# Fitting a nanobody to an actinomycete heme-binding protein

This site on a heme-binding protein from Actinomycetes poses a problem of mixed chemistry. Its helices, loops and strands place greasy side chains beside charged and polar ones, so a binder must cover the former without leaving the latter short of water or partners. The binder here is a nanobody (VHH).

Target sequence: MTALSQALAIVEHVRTSAEESGLRVSCSVVDAQGHEIVTMRMDRATWFTPGIARVKAQTAAALKRDTSALGALREAFPDLLDQVGEQLSFTPTTLSGGVIHASGVAVGVSGAHPDQDVSLAKGAIAHVLDG

Starting nanobody: EVQLVESGGGLVQPGGSLRLSCAASGVTGSFDLGGWFRQAPGKGREFVATHLRLGNSGRTNYADSVKGRFTISRDNAGNSVYLQMNSLRAEDTAVYYCLFDRLFPASVEEPHAYWGQGTQVTVSS

Structure prediction before any mutation:
Amino acid sequence: MTALSQALAIVEHVRTSAEESGLRVSCSVVDAQGHEIVTMRMDRATWFTPGIARVKAQTAAALKRDTSALGALREAFPDLLDQVGEQLSFTPTTLSGGVIHASGVAVGVSGAHPDQDVSLAKGAIAHVLDG
Amino acid sequence: EVQLVESGGGLVQPGGSLRLSCAASGVTGSFDLGGWFRQAPGKGREFVATHLRLGNSGRTNYADSVKGRFTISRDNAGNSVYLQMNSLRAEDTAVYYCLFDRLFPASVEEPHAYWGQGTQVTVSS
Repeated sequence: MTALSQALAIVEHVRTSAEESGLRVSCSVVDAQGHEIVTMRMDRATWFTPGIARVKAQTAAALKRDTSALGALREAFPDLLDQVGEQLSFTPTTLSGGVIHASGVAVGVSGAHPDQDVSLAKGAIAHVLDG
Repeated sequence: EVQLVESGGGLVQPGGSLRLSCAASGVTGSFDLGGWFRQAPGKGREFVATHLRLGNSGRTNYADSVKGRFTISRDNAGNSVYLQMNSLRAEDTAVYYCLFDRLFPASVEEPHAYWGQGTQVTVSS
């Protein structure tokens, strides 16, 4: 399966799972180097959710960890991610919903409750990359 | 294999000083972030101090409770971190843990963060 084919399968899994749950989200998939492969916005997902999903995926890829793991760093370092962002071409986020896979592929989901965003991303990763 | 060893803890009277050291061994490269956290009995682990080095830029951050009393520093290689603790108080009593983080690890399978096993600091008269 190609990187593009995997990314398309991931966003489709997020789309169908979100639709089944009555959620409207956006989903972005990036490769291990942080290059965007695909970003999908469900019909009626709020206009800014694709951008937030993209930053979640990019952050997870750059720092090689789920974005939910960054909350403690932000508390210990209120301005750390701004300073790190000055060295990157984007400002990282600590919002939950960016999830990293062992391959380095990262998935960002935005538009639902933080726990739901994470569950959608993890479900798609497990189905497409682990399954 | 990477190991972190804290040292320099012990028993000290209020108003006294201690210097904690943490050395990483088995490491290739350096860490962007070095820091200290502490855990008092019956409490959660709390932030104490951190030192971030990105390129030639260095920045420190301190918990409000230790500002002006504690100073974090690192060696030039970046694999040792130190905490100078002055004007110690009873409430500083805790197990102190060092942390190293490679903000940008080479792969997901490389651990981004390493925690020490802890060193006891007891401030008591």

All structures and effects on binding described here come from computer prediction, not from laboratory measurement. Residues are numbered sequentially along each chain, not by an antibody scheme. Each round alters the nanobody and is compared with the reference, the best design so far, which is initially the starting sequence.

## Round 1: L103H

What does L103H do in CDR3?

Prediction: It is expected to weaken binding greatly, and is dropped. The binder's Leu103 hydrogen-bonds through its backbone to target Arg65, whereas the variant has no reliable docked position. Histidine keeps that backbone, so the bond alone does not explain the result; its polar ring may suit the space less well than leucine.

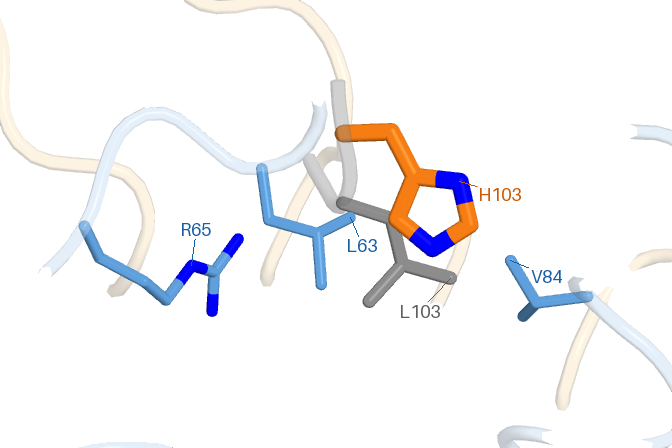
L103H, laid onto the reference pose near target Leu63, Arg65 and Val84, with the old side chain gray, the new one orange and target residues blue. The close-ups each come from a single predicted structure, whose polar contacts are dashed; the text counts only contacts that most of the models share.

## Round 2: A106E and V108E

How does CDR3 respond to A106E with V108E?

Prediction: The pair is predicted to weaken binding sharply and is not kept. The binder's Ala106 only grazes target Lys64, while Val108 rests against target Lys64, Ile100 and Ala102. With the glutamates, no convincing complex emerges. Charge against a largely nonpolar patch is a plausible cause, though the substitutions cannot be separated.

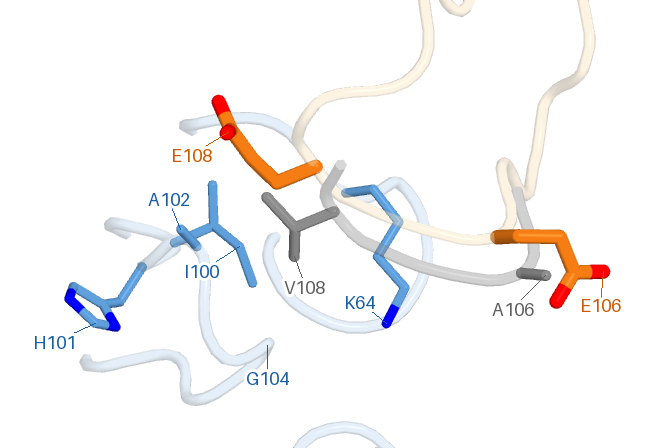
V108E and A106E, with target Lys64, Ile100 and Ala102.

## Round 3: G55N and D101Y

What follows from G55N in CDR2 and D101Y in CDR3?

Prediction: Together they are predicted to strengthen binding, and become part of the reference. Binder position 55 makes no lasting contact before or after. Asp101 forms a salt bridge with target Arg65; Tyr101 instead hydrogen-bonds to it and reaches target Leu73 and Phe77. Serving polar and greasy neighbors at once may explain the gain, although tyrosine is not tested alone.

Elsewhere, the binder's Asn61 and His112 gain hydrogen bonds to the backbones of target Pro78 and Leu63, respectively. Its Leu103 trades the Arg65 bond for packing on Leu63.

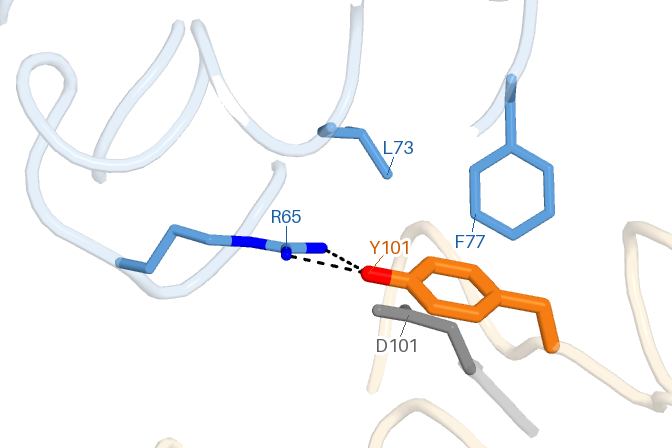
D101Y, with target Arg65, Leu73 and Phe77.

## Round 4: L54F

What is the effect of L54F in CDR2?

Prediction: Binding is predicted to weaken, so leucine stays. Both side chains lie against target Val84 and Gln87, but the binder's Phe47 and Asn61 lose their hold on target Pro78. The larger ring may shift how the nanobody sits.

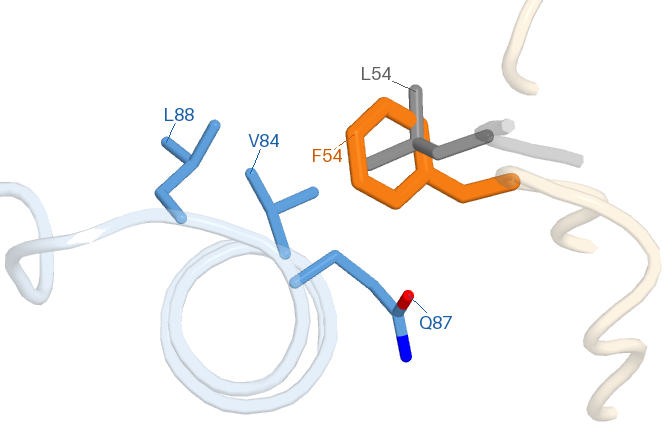
L54F, with target Val84, Gln87 and Leu88.

## Round 5: S30N

How does S30N in CDR1 fare?

Prediction: Modelled binding is essentially unchanged, and the reference keeps serine. Neither small polar residue touches the target consistently, so there is probably little to gain or lose.

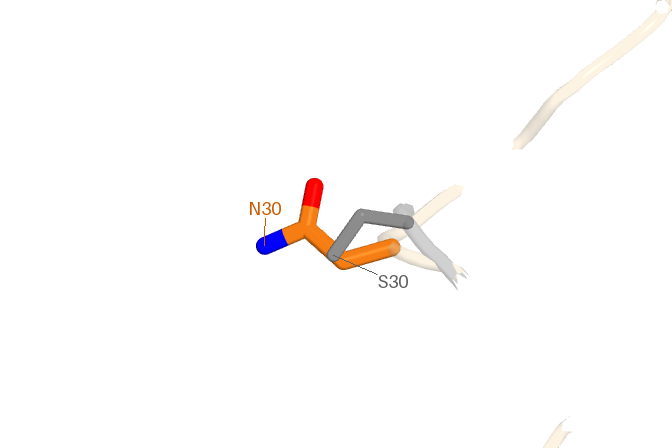
S30N, with no target residue close enough to draw.

## Round 6: L103D and A106Q

What happens when CDR3 takes L103D and A106Q?

Prediction: These substitutions are predicted to weaken binding severely, and both are discarded. The binder's Leu103 now nestles against target Leu63 and Leu80, while Ala106 merely brushes target Lys64. The variant cannot be placed with confidence. Stripping water from aspartate among leucines would be costly, though glutamine may share the blame.

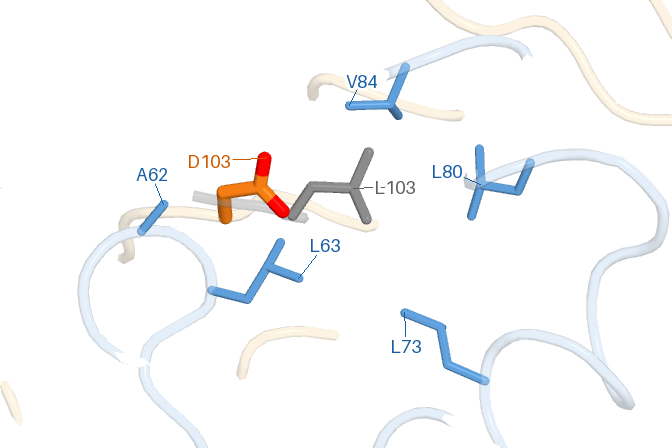
L103D, laid onto the reference pose near target Leu63, Leu73 and Leu80.

## Round 7: P105Y

What does P105Y mean for CDR3?

Prediction: A large weakening of binding is predicted, so proline remains. The binder's Pro105 leans on target Lys64; with tyrosine, the docking becomes uncertain. Proline restricts the backbone and may hold the loop in shape, or tyrosine may simply be too bulky.

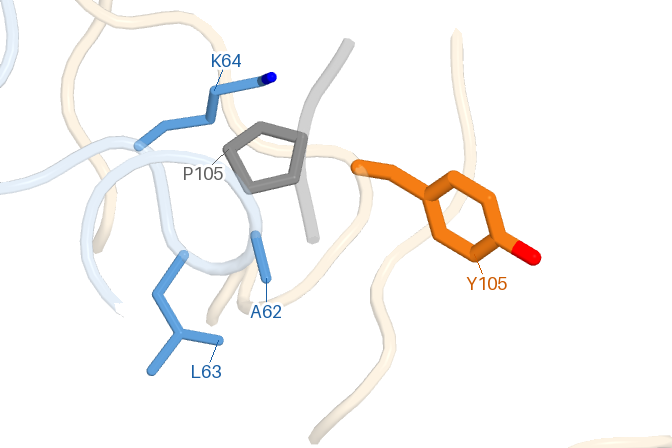
P105Y, with target Ala62, Leu63 and Lys64.

## Round 8: L54I and E110S

What comes of L54I in CDR2 with E110S in CDR3?

Prediction: The combination is predicted to strengthen binding and is the new reference. The binder's Ile54 covers target Val84 and Gln87 just as leucine does, and position 110 has no stable contact either way. Its His112 loses the bond to the backbone of target Leu63. These contacts do not explain the gain or show which substitution supplies it.

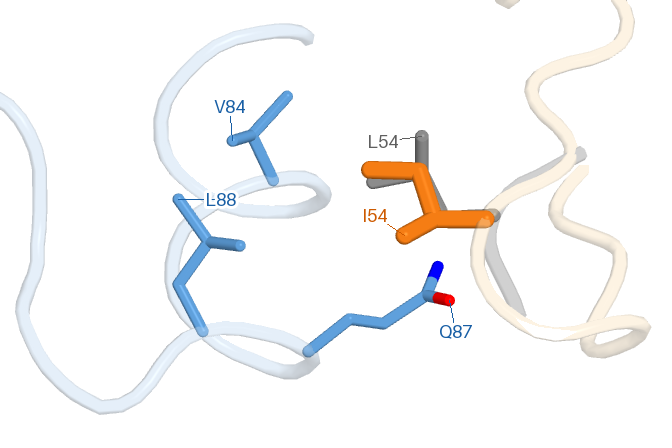
L54I, with target Val84, Gln87 and Leu88.

## Round 9: L103W

How is binding affected by L103W in CDR3?

Prediction: Tryptophan is predicted to weaken binding greatly and is set aside. The binder's Leu103 fits against target Leu63 and Leu80, but the variant finds no dependable pose. Taken with histidine and aspartate, this suggests a space that needs a modest aliphatic shape as well as hydrophobicity.

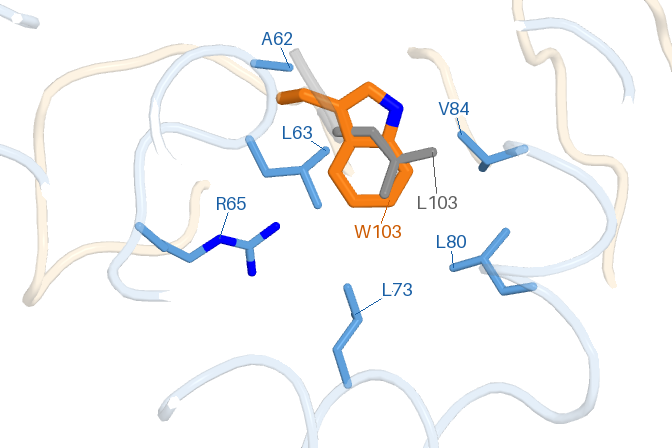
L103W, laid onto the reference pose near target Leu63, Leu73, Leu80 and Val84.

## Round 10: L52Y

What does L52Y change in CDR2?

Prediction: Binding is expected to stay about level, so the reference stands. The binder's Leu52 touches target Leu80, Gln83 and Val84. Tyr52 instead lies along target Phe77, Pro78, Asp79 and Leu80, hydrogen-bonding to Asp79. The binder's Phe47 and Thr50 pick up target Ala76, while its Phe37 loses target Phe77 and its Ile54 loses Val84. Gains and losses appear to cancel in a shifted pose.

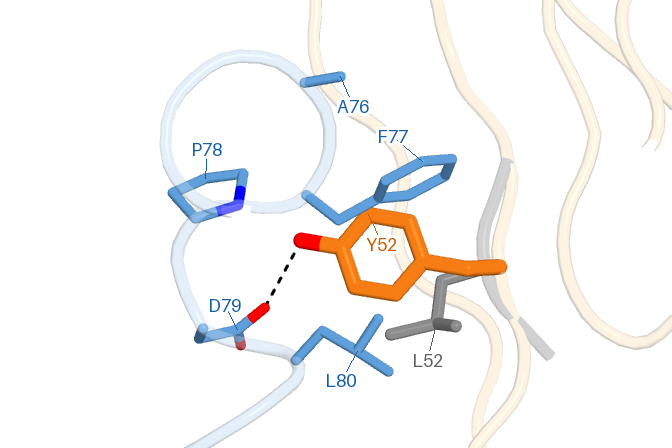
L52Y, with the old binder laid onto the new pose near target Phe77, Pro78, Asp79 and Leu80.

## Round 11: L52Q and S57W

How do L52Q and S57W work together in CDR2?

Prediction: They are predicted to weaken binding, and neither is retained. Of leucine's partners, the binder's Gln52 keeps only target Leu80. Trp57 covers target Gln83 and Gln87, where serine just skims Gln87, but the binder's Ile54 loses target Val84 and Gln87. Glutamine may pack poorly, or tryptophan may displace its neighbor.

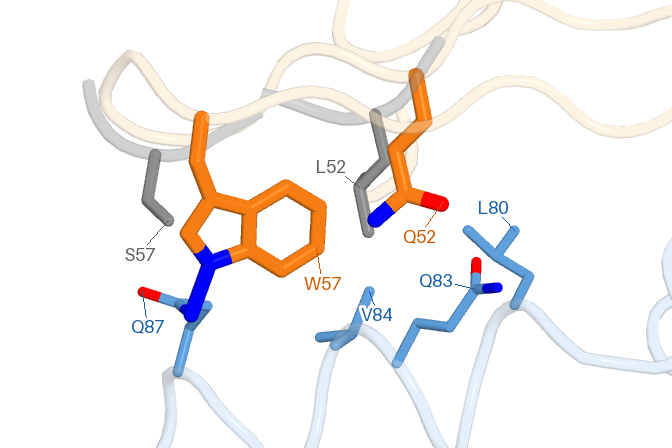
L52Q and S57W, with target Leu80, Gln83, Val84 and Gln87.

## Round 12: F104Y

What does the added hydroxyl of F104Y do in CDR3?

Prediction: It is predicted to weaken binding substantially, so phenylalanine stays. The binder's Phe104 sits against target Ala62, Leu63 and Leu88. Tyr104 keeps the leucines and hydrogen-bonds to target Gln87, but leaves Ala62; the binder's Leu33 also loses target Leu80. Accommodating the hydroxyl may pull the ring from its nonpolar seat, at a cost the new bond cannot repay.

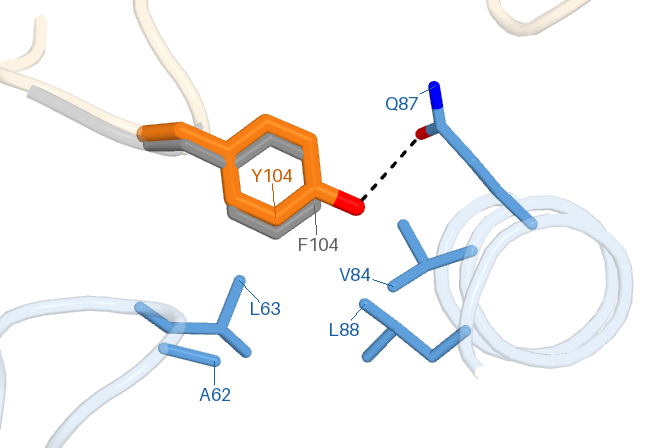
F104Y, with target Ala62, Leu63, Gln87 and Leu88.

## Round 13: T50W

What results from T50W in CDR2?

Prediction: This substitution is predicted to strengthen binding and joins the reference. The binder's Thr50 reaches only target Phe77. Trp50 spans target Phe77, Leu80 and Gln83 and hydrogen-bonds to the backbone of Pro78, while the binder's Arg59 gains a bond to Gln83. A broad ring with its own hydrogen-bond donor seems to suit this surface, even though the binder's Tyr101 gives up Phe77 and its Leu103 gives up Leu80.

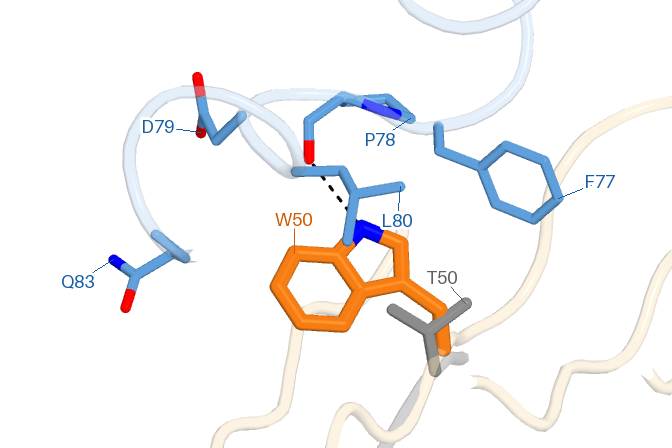
T50W, with target Phe77, Pro78, Leu80 and Gln83.

## Round 14: A106D and P111D

How do A106D and P111D play out in CDR3?

Prediction: Computed binding hardly moves, and the pair is not carried forward. The binder's Asp106, like alanine, scarcely meets target Lys64, and position 111 remains without a regular partner. Its Tyr101 regains target Phe77. The charges probably stay in water, which hints that V108E was the more damaging substitution in round 2.

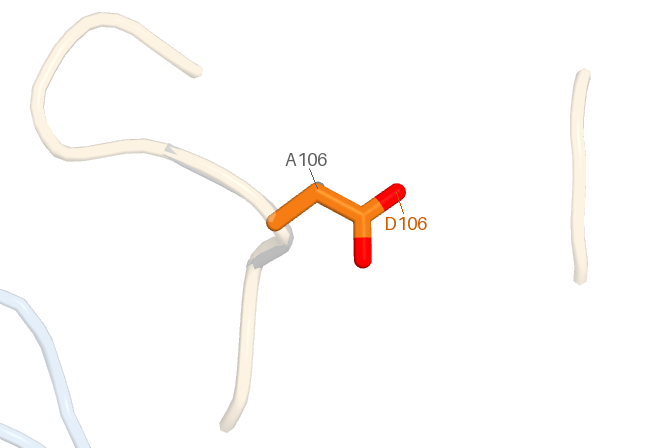
A106D, with no target residue close enough to draw.

## Round 15: W50T and V108L

What is the result of W50T in CDR2 with V108L in CDR3?

Prediction: Weaker binding is predicted, and the reference is unchanged. The binder's Thr50 retains only target Phe77, and its Arg59 loses the bond to target Gln83. Its Leu108 keeps target Ile100 but exchanges Ala102 for Lys64. Undoing round 13 could account for the decline, leaving leucine's own effect unclear.

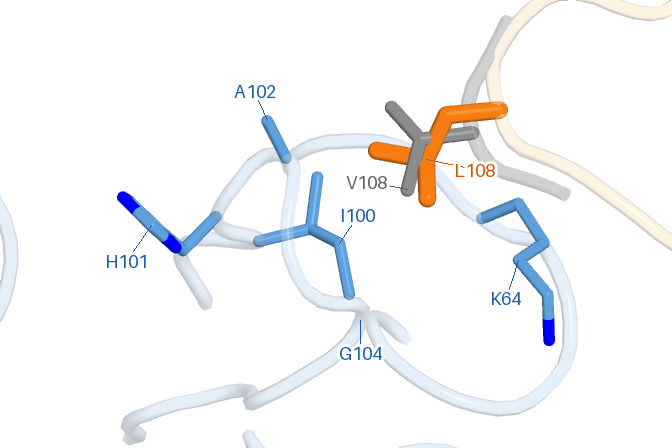
V108L, with target Lys64, Ile100 and Ala102.

## Round 16: W50T and Y101D

What happens with W50T in CDR2 and Y101D in CDR3?

Prediction: The pair is predicted to weaken binding greatly and is rejected. The binder's Thr50 again touches only target Phe77. Its Asp101 restores the salt bridge to target Arg65 but lacks tyrosine's contact with target Leu73. The drop exceeds that of round 15, suggesting that tyrosine offers more here than a charge pair.

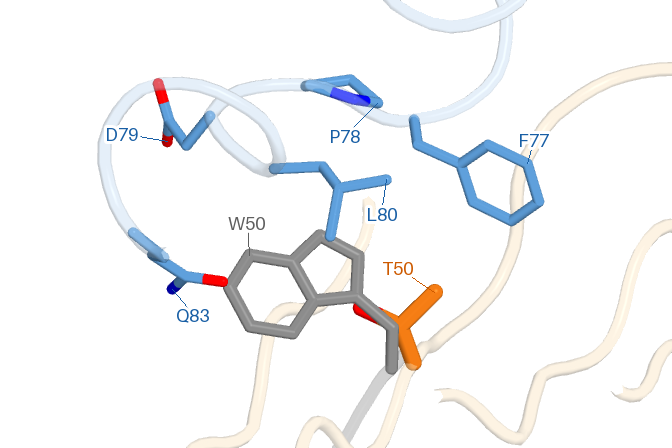
W50T, with target Phe77, Pro78, Leu80 and Gln83.

## The resulting design

The best design overall comes from round 13 and carries T50W, L54I, G55N, D101Y and E110S. Its interface is modelled with confidence, and it is predicted to bind far more strongly than the starting nanobody.

Final sequence: EVQLVESGGGLVQPGGSLRLSCAASGVTGSFDLGGWFRQAPGKGREFVAWHLRINNSGRTNYADSVKGRFTISRDNAGNSVYLQMNSLRAEDTAVYYCLFYRLFPASVESPHAYWGQGTQVTVSS

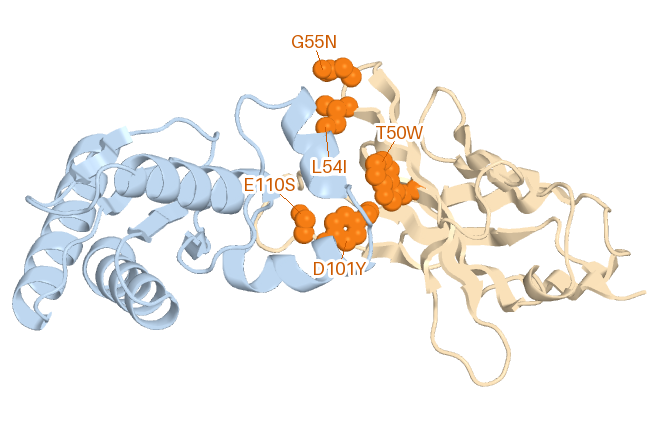
The final complex, with the target pale blue, the binder pale orange and side chains that differ from the start as orange spheres.

## What this target wants

The predictions favor broad nonpolar cover of target Phe77 and Leu80, led by the binder's Trp50 and supported by its Leu33, Phe37, Leu52 and Leu99. Binder position 52 also tolerates tyrosine, while position 54 does better with an aliphatic side chain against target Val84 and Gln87. Polar support comes from the binder's Arg59, facing target Gln83 and Glu86, and its Asn61, facing target Pro78 and Asp79.

In CDR3, they favor tyrosine at 101 beside target Arg65 and Leu73, leucine at 103, phenylalanine at 104 against target Ala62, Leu63 and Leu88, proline at 105, and valine at 108 against target Ile100 and Ala102. They disfavor rings at 103, a hydroxyl on the ring at 104, tyrosine at 105 and phenylalanine at 54. Negative charge at 103 or 108 also looks harmful, though each is tried only in a pair. Binder positions 30, 106 and 111 appear more forgiving.